Biochemist: The target is a MoaD/ThiS family protein from the TACK group: MRVKFLGHLKNVFDDGLMFLSGVGGKRLRDVLLMVYDLLGGASNEVFDGSPEKIRPSILLLVNDVSYDILGLDYIVNEDDELVFIPAVHGG

The starting design is a 92-residue minibinder: PPEPFSKEEIERTPVYSGEDAYEALSLLMRHAYRYEGETLSDEKIREIYSDPELLARARRIMLKYLRENFNISEDWAYQTLYTMELVRRELQ

In silico complex, binder last:
Amino acid sequence: MRVKFLGHLKNVFDDGLMFLSGVGGKRLRDVLLMVYDLLGGASNEVFDGSPEKIRPSILLLVNDVSYDILGLDYIVNEDDELVFIPAVHGG
Amino acid sequence: PPEPFSKEEIERTPVYSGEDAYEALSLLMRHAYRYEGETLSDEKIREIYSDPELLARARRIMLKYLRENFNISEDWAYQTLYTMELVRRELQ
Repeated sequence: MRVKFLGHLKNVFDDGLMFLSGVGGKRLRDVLLMVYDLLGGASNEVFDGSPEKIRPSILLLVNDVSYDILGLDYIVNEDDELVFIPAVHGG
Repeated sequence: PPEPFSKEEIERTPVYSGEDAYEALSLLMRHAYRYEGETLSDEKIREIYSDPELLARARRIMLKYLRENFNISEDWAYQTLYTMELVRRELQ
């Protein structure tokens, strides 16, 4: 599974590109926990204190569908892609 | 209904570079069009960026996509797209 971090989030992990193996059949919440753990000290750039709470300014796509629609119990496929996109409130 | 972003959340969000804005906006455009049943090529995306009427239509499609698929306000979605479009132009 490919995980991409766009915009300023490219600074949080390996030029914005993370790969997860053996995740097919897991719940999205378990995959997000893996992401949270791999980010370590940078996890607060993406999450709001918990792997189940993404920051309000960040959009998460699973392929072309938002995680808000799929929910945390969505069963991922190994070939799914996660994309974290920081939304900008430009004022 | 989406919660408004806090002042802290806004201040923690850095300004996009032109290249990052192009990447993010192009990705959102592809997903929004694919959700409507159309696959965009790189050439079509460049055409859309070059034509104000095509870009305005693309903005409406992306705005609908964001409102229907994400837990964010319409105002927040519009400001996000507007900012990405503005910063993207710095590549020119």

What does the site look like?

Structural biologist: The target's strands present a hydrophobic patch of Leu59, Leu61, Val83 and Ile85. Around it are loop residues such as Leu6, Ser57, Asp64, Ser66, Ala87 and Val88, and the helical Lys10 and Asp68. Every structure and outcome here is a computed prediction, not a laboratory measurement.

Biochemist: Is the binder mutation E9D predicted to harm binding?

Structural biologist: No, it looks neutral. Glu9, in the binder's first helix, forms a salt bridge with target Arg55 and hydrogen bonds with target Ser57. The shorter aspartate holds no lasting contact, which suggests those interactions contribute little. The starting design remains the current lead.

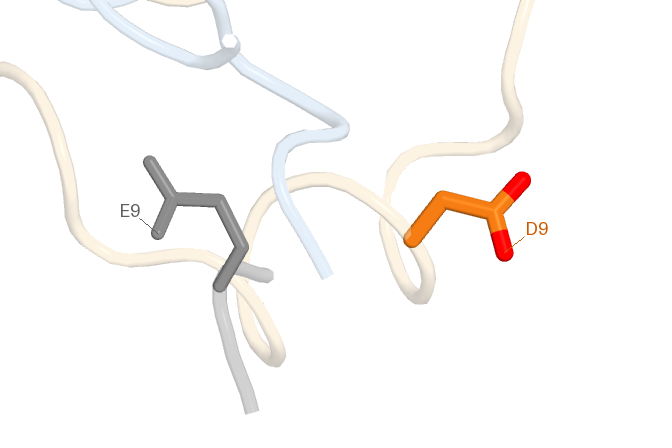
E9D, with the old binder overlaid on the new pose; close-ups show the old side chain in gray, the new one in orange and any nearby target residues in blue. In every panel, a dashed line is a polar contact in that particular model; a bond that most other predictions lack is treated as absent in the text.

Biochemist: Does H31L improve recognition of the target?

Structural biologist: Yes, predicted recognition improves greatly. In helix 2, histidine and leucine both rest against target Leu61 and Asp64, but the nonpolar leucine is probably a better partner for Leu61. Elsewhere, binder Val15 gains contact with target Gly90, while binder Tyr65 loses a hydrogen bond to the Asp64 backbone. This variant becomes the current lead.

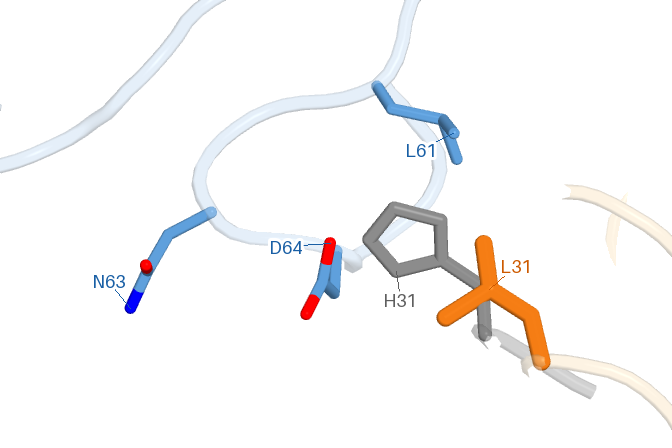
H31L beside target Leu61, Asn63 and Asp64.

Biochemist: Is N71E beneficial, detrimental or neutral?

Structural biologist: Strongly detrimental in the prediction, so it is dropped. The binder's loop residue Asn71 lies against target Asp68 and hydrogen-bonds to it through its own backbone. With glutamate, no reliable binding arrangement emerges. Repulsion between neighboring carboxylates is a plausible cause.

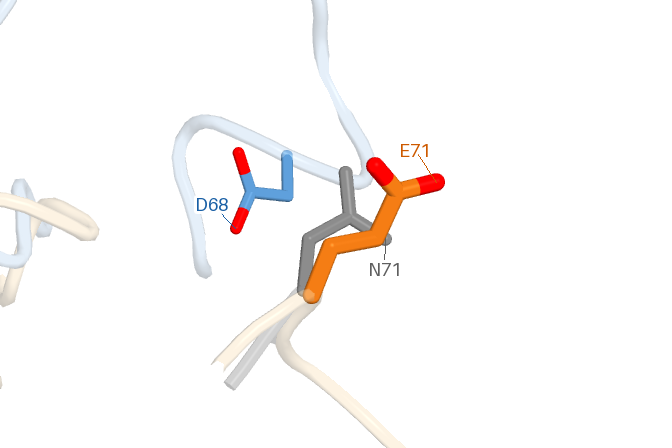
N71E overlaid on the earlier pose, near target Asp68.

Biochemist: Would F70W count as affinity-maturing?

Structural biologist: No, it sharply erodes predicted affinity. Phe70, in the same binder loop, nestles against target Leu59, Leu61 and Ser66. The tryptophan variant cannot be placed with confidence, perhaps because its larger ring system does not fit there. Phe70 stays.

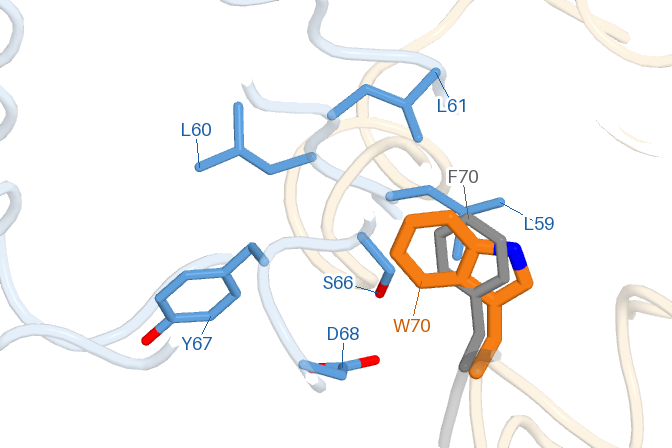
F70W overlaid on the earlier pose, near target Leu59, Leu61 and Ser66.

Biochemist: Should the E9H variant keep, gain or lose binding?

Structural biologist: It is expected to keep it. Histidine gives up the glutamate's contacts with target Arg55, Pro56 and Ser57, and binder Arg12 loses touch with target Asn44 and Arg55. This polar cluster seems dispensable, and the current lead is unchanged.

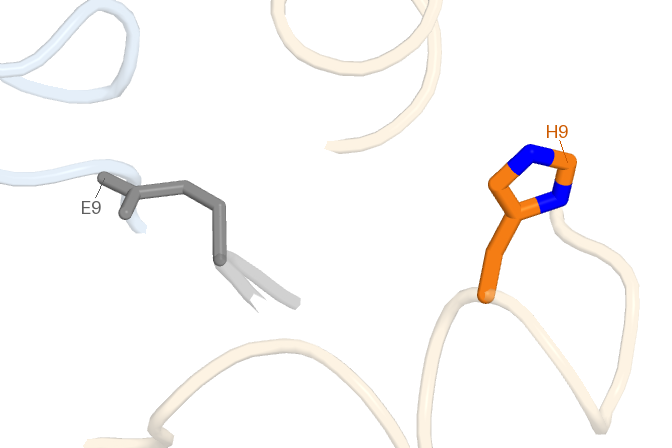
E9H, with the old binder overlaid on the new pose.

Biochemist: Is E9Q deleterious to binding?

Structural biologist: No, it is predicted to be neutral. Glutamine has glutamate's length without its charge, and it sheds the same contacts as histidine, including those of binder Arg12. Separating Arg12 from the like-charged target Arg55 might offset the lost salt bridge. The current lead stands.

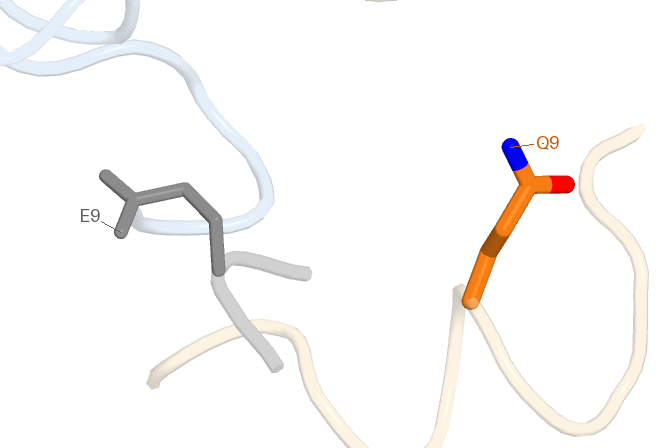
E9Q, with the old binder superimposed on the new pose.

Biochemist: Does L27K/L66F/F70S confer better recognition?

Structural biologist: No, modelled recognition worsens, and the set is discarded. In the current lead, Leu27 grazes target Leu6, Leu61, Val83 and Ile85, Leu66 brushes target Leu59, and Phe70 sits on the hydrophobic patch. The variant binds in a different modelled pose, with none of the new residues in stable contact. Charged and polar side chains probably suit that patch poorly, but this trial cannot separate the mutations.

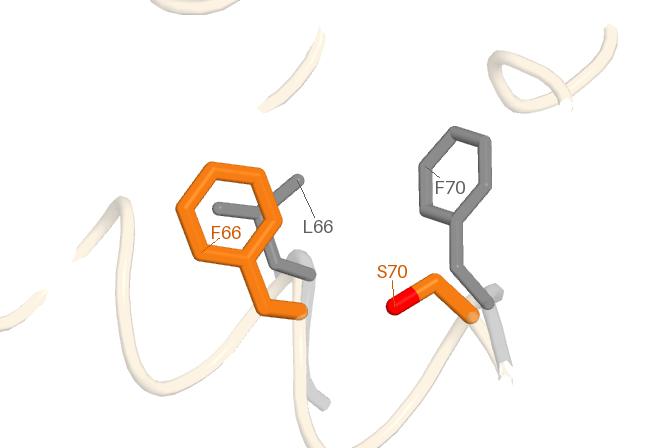
F70S and L66F, with the old binder overlaid on the new pose.

Biochemist: Which label fits F70Y: beneficial, detrimental or neutral?

Structural biologist: Detrimental, by a large predicted margin. Tyrosine adds only a hydroxyl to the ring that meets target Leu59, Leu61 and Ser66, yet no trustworthy pose results. There may be no room for that group, or burying it may be costly. The current lead keeps phenylalanine.

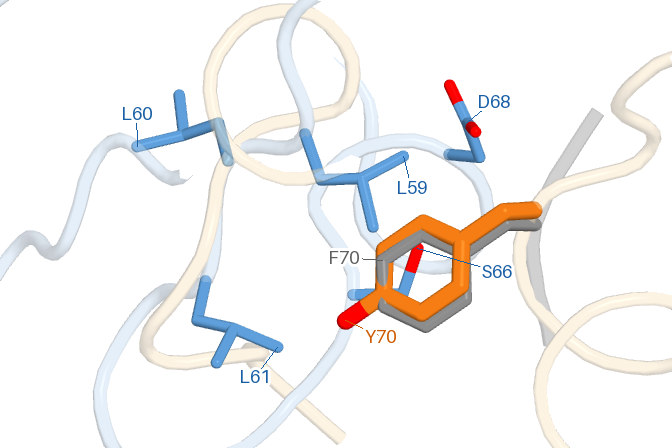
F70Y overlaid on the earlier pose, near target Leu59, Leu61 and Ser66.

Biochemist: Would V15G mature affinity?

Structural biologist: No, computed affinity stays about flat. Val15, in a binder loop, touches target His89 and Gly90, whereas glycine makes no persistent contact. Packing against the very end of the target chain apparently adds little. The mutation is not carried forward.

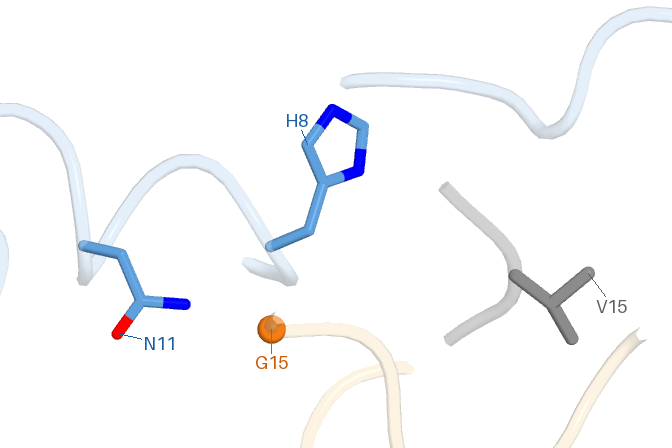
V15G, with the old binder overlaid on the new pose and target His8 and Asn11 drawn.

Biochemist: Is L27Y expected to keep, gain or lose binding?

Structural biologist: It is expected to gain binding. Where leucine in helix 2 only skims the target, tyrosine packs against target Leu6, Val83 and Ile85 and hydrogen-bonds to Asp64. The ring seems to fill spare space while its hydroxyl finds a polar partner. Binder Arg12 also gains a salt bridge with target Asp48, and binder Trp76 a contact with target Pro86. L27Y joins H31L in the current lead.

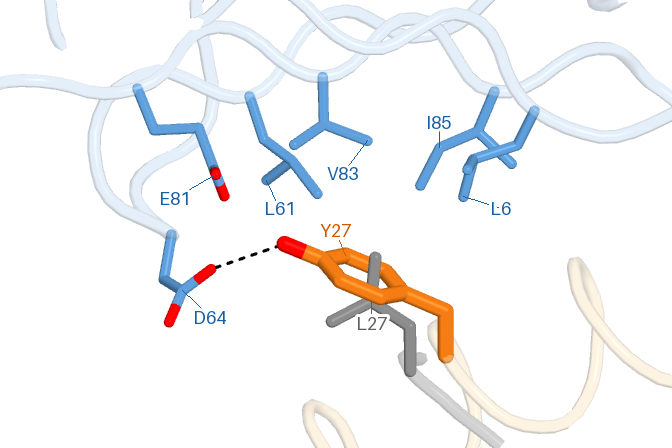
L27Y among target Leu6, Leu61, Asp64, Val83 and Ile85.

Biochemist: Is E9Q/P14Q/W76Y harmful to binding?

Structural biologist: No, it is predicted to be advantageous. In helix 1, Gln9 lets go of target Arg55 and Ser57, and Gln14 loses proline's contact with target His8. In helix 5, Trp76 touches target Ser57, Leu59, Pro86 and Ala87 and hydrogen-bonds to the Ser57 backbone, while the smaller Tyr76 lies against target Pro56, Ser57 and Val88.

The pose shifts. Binder Leu28 reaches target Leu59, binder Gln79 meets target Val88, and binder Thr80 hydrogen-bonds to the backbone of target Ala87, while binder Phe5 and Arg12 lose contacts. This reseating may explain the gain, though no single mutation can be credited. All three enter the current lead.

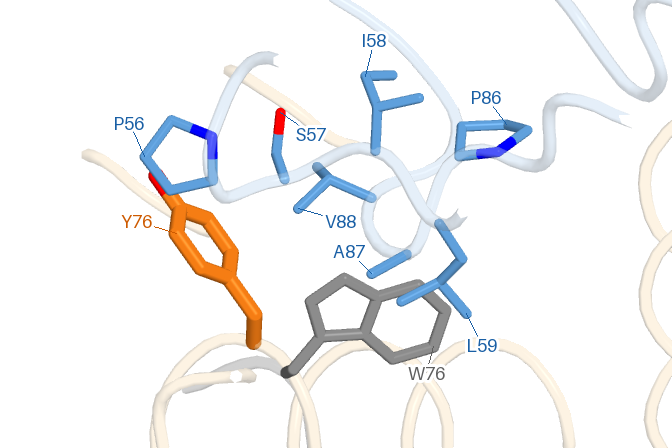
W76Y near target Pro56, Ser57, Leu59, Pro86, Ala87 and Val88.

Biochemist: Does T80I improve recognition?

Structural biologist: No, predicted recognition worsens. Isoleucine touches target Ala87 but lacks the hydroxyl for threonine's hydrogen bond to that backbone, which probably accounts for some of the loss. The salt bridge from binder Asp20 to target Lys10 also disappears, although binder Thr13 gains contact with target His89. Thr80 is retained.

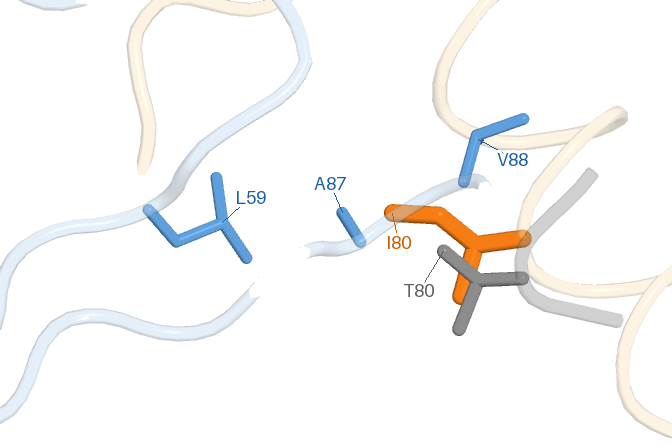
T80I beside target Leu59, Ala87 and Val88.

Biochemist: Would you call Y27E beneficial, detrimental or neutral?

Structural biologist: Severely detrimental, as modelled. Binder Tyr27 covers target Leu6, Leu61, Val83 and Ile85 and bonds to Asp64, but glutamate keeps only Leu6. A negative charge likely fits badly between hydrophobic residues and an aspartate. Binder Asp20 also loses its bridge to target Lys10, and new contacts with target His8 and Pro86 do not compensate. Tyr27 stays.

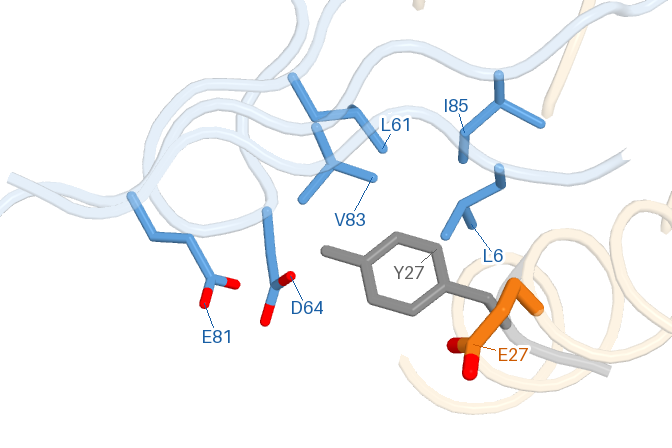
Y27E among target Leu6, Leu61, Asp64, Glu81, Val83 and Ile85.

Biochemist: Is R34K an affinity-maturing mutation?

Structural biologist: No, predicted affinity is essentially level. Arg34, in binder helix 2, leans on target Asp64 and forms a salt bridge with it. Lysine preserves the charge but makes no consistent contact, so the bridge itself appears to matter little. The current lead keeps arginine.

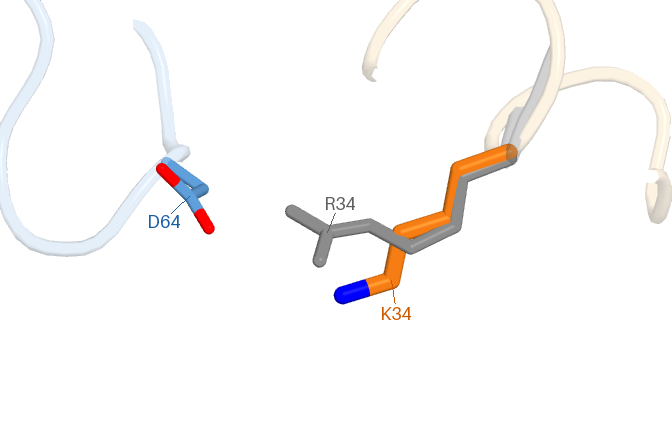
R34K beside target Asp64.

Biochemist: Is Y27A likely to keep, gain or lose binding?

Structural biologist: It is predicted to lose a great deal. Alanine removes both the ring that covers the target's hydrophobic patch and the hydroxyl that reaches target Asp64, leaving no dependable pose. Since no charge is introduced, the tyrosine's own contacts seem important. The mutation is rejected.

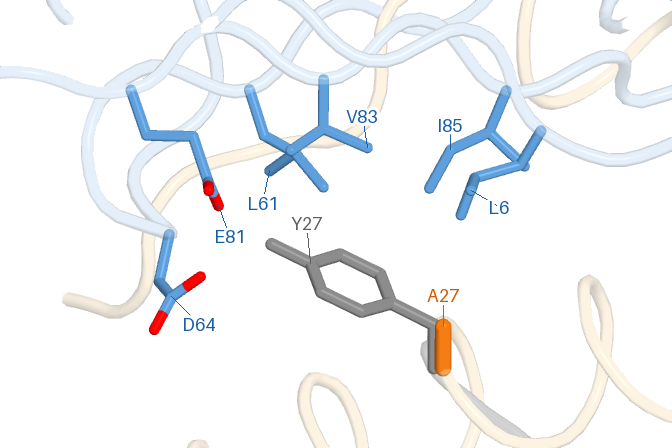
Y27A overlaid on the earlier pose, near target Leu6, Leu61, Asp64, Val83 and Ile85.

Biochemist: Is D20T deleterious to binding?

Structural biologist: Yes, it is predicted to be. Asp20, in binder helix 2, sits against target Gly7 and pairs with target Lys10. Threonine keeps the Gly7 contact but cannot form the salt bridge, which is the likely cost. Asp20 remains.

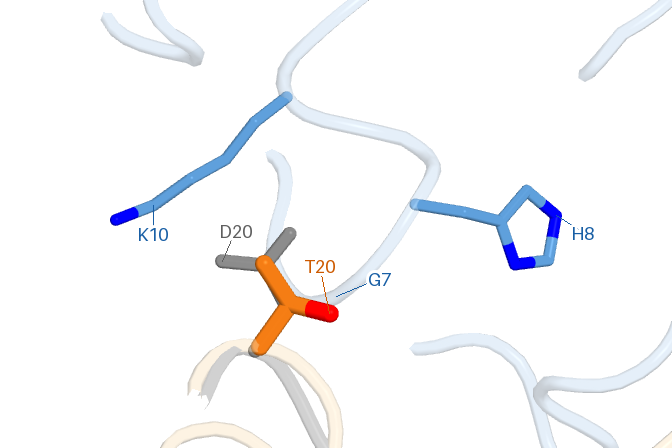
D20T near target Gly7, His8 and Lys10.

Biochemist: Which design comes out best overall?

Structural biologist: The one carrying E9Q/P14Q/L27Y/H31L/W76Y, which has a confidently predicted interface and ranks far above the start: PPEPFSKEQIERTQVYSGEDAYEALSYLMRLAYRYEGETLSDEKIREIYSDPELLARARRIMLKYLRENFNISEDYAYQTLYTMELVRRELQ

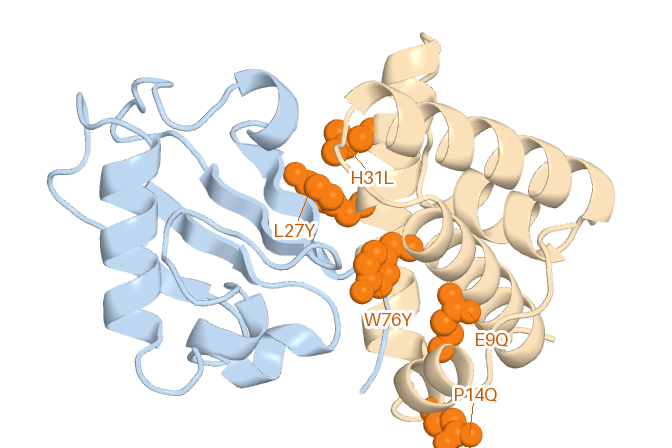
The whole final complex, with the target pale blue, the binder pale orange and side chains that differ from the start as orange spheres.

Biochemist: What does this target want from a binder?

Structural biologist: The predictions favor well-fitted hydrophobic cover for its strands. On the binder, that means tyrosine at 27, whose hydroxyl also reaches target Asp64, leucine at 31 and phenylalanine at 70, with Leu28 contacting the same patch.

Around that core, they favor binder Asp20 opposite target Lys10, uncharged Asn71 beside target Asp68, and Thr80 bonding to the backbone of target Ala87. Binder Tyr76 is supported only as part of a combination. Binder positions 9, 15 and 34 tolerate the replacements tried, so a modelled contact, even a salt bridge, need not be important.

They disfavor a small or charged residue at 27, a larger or hydroxylated ring at 70, an acid at 71, and removing the charge at 20 or the hydroxyl at 80.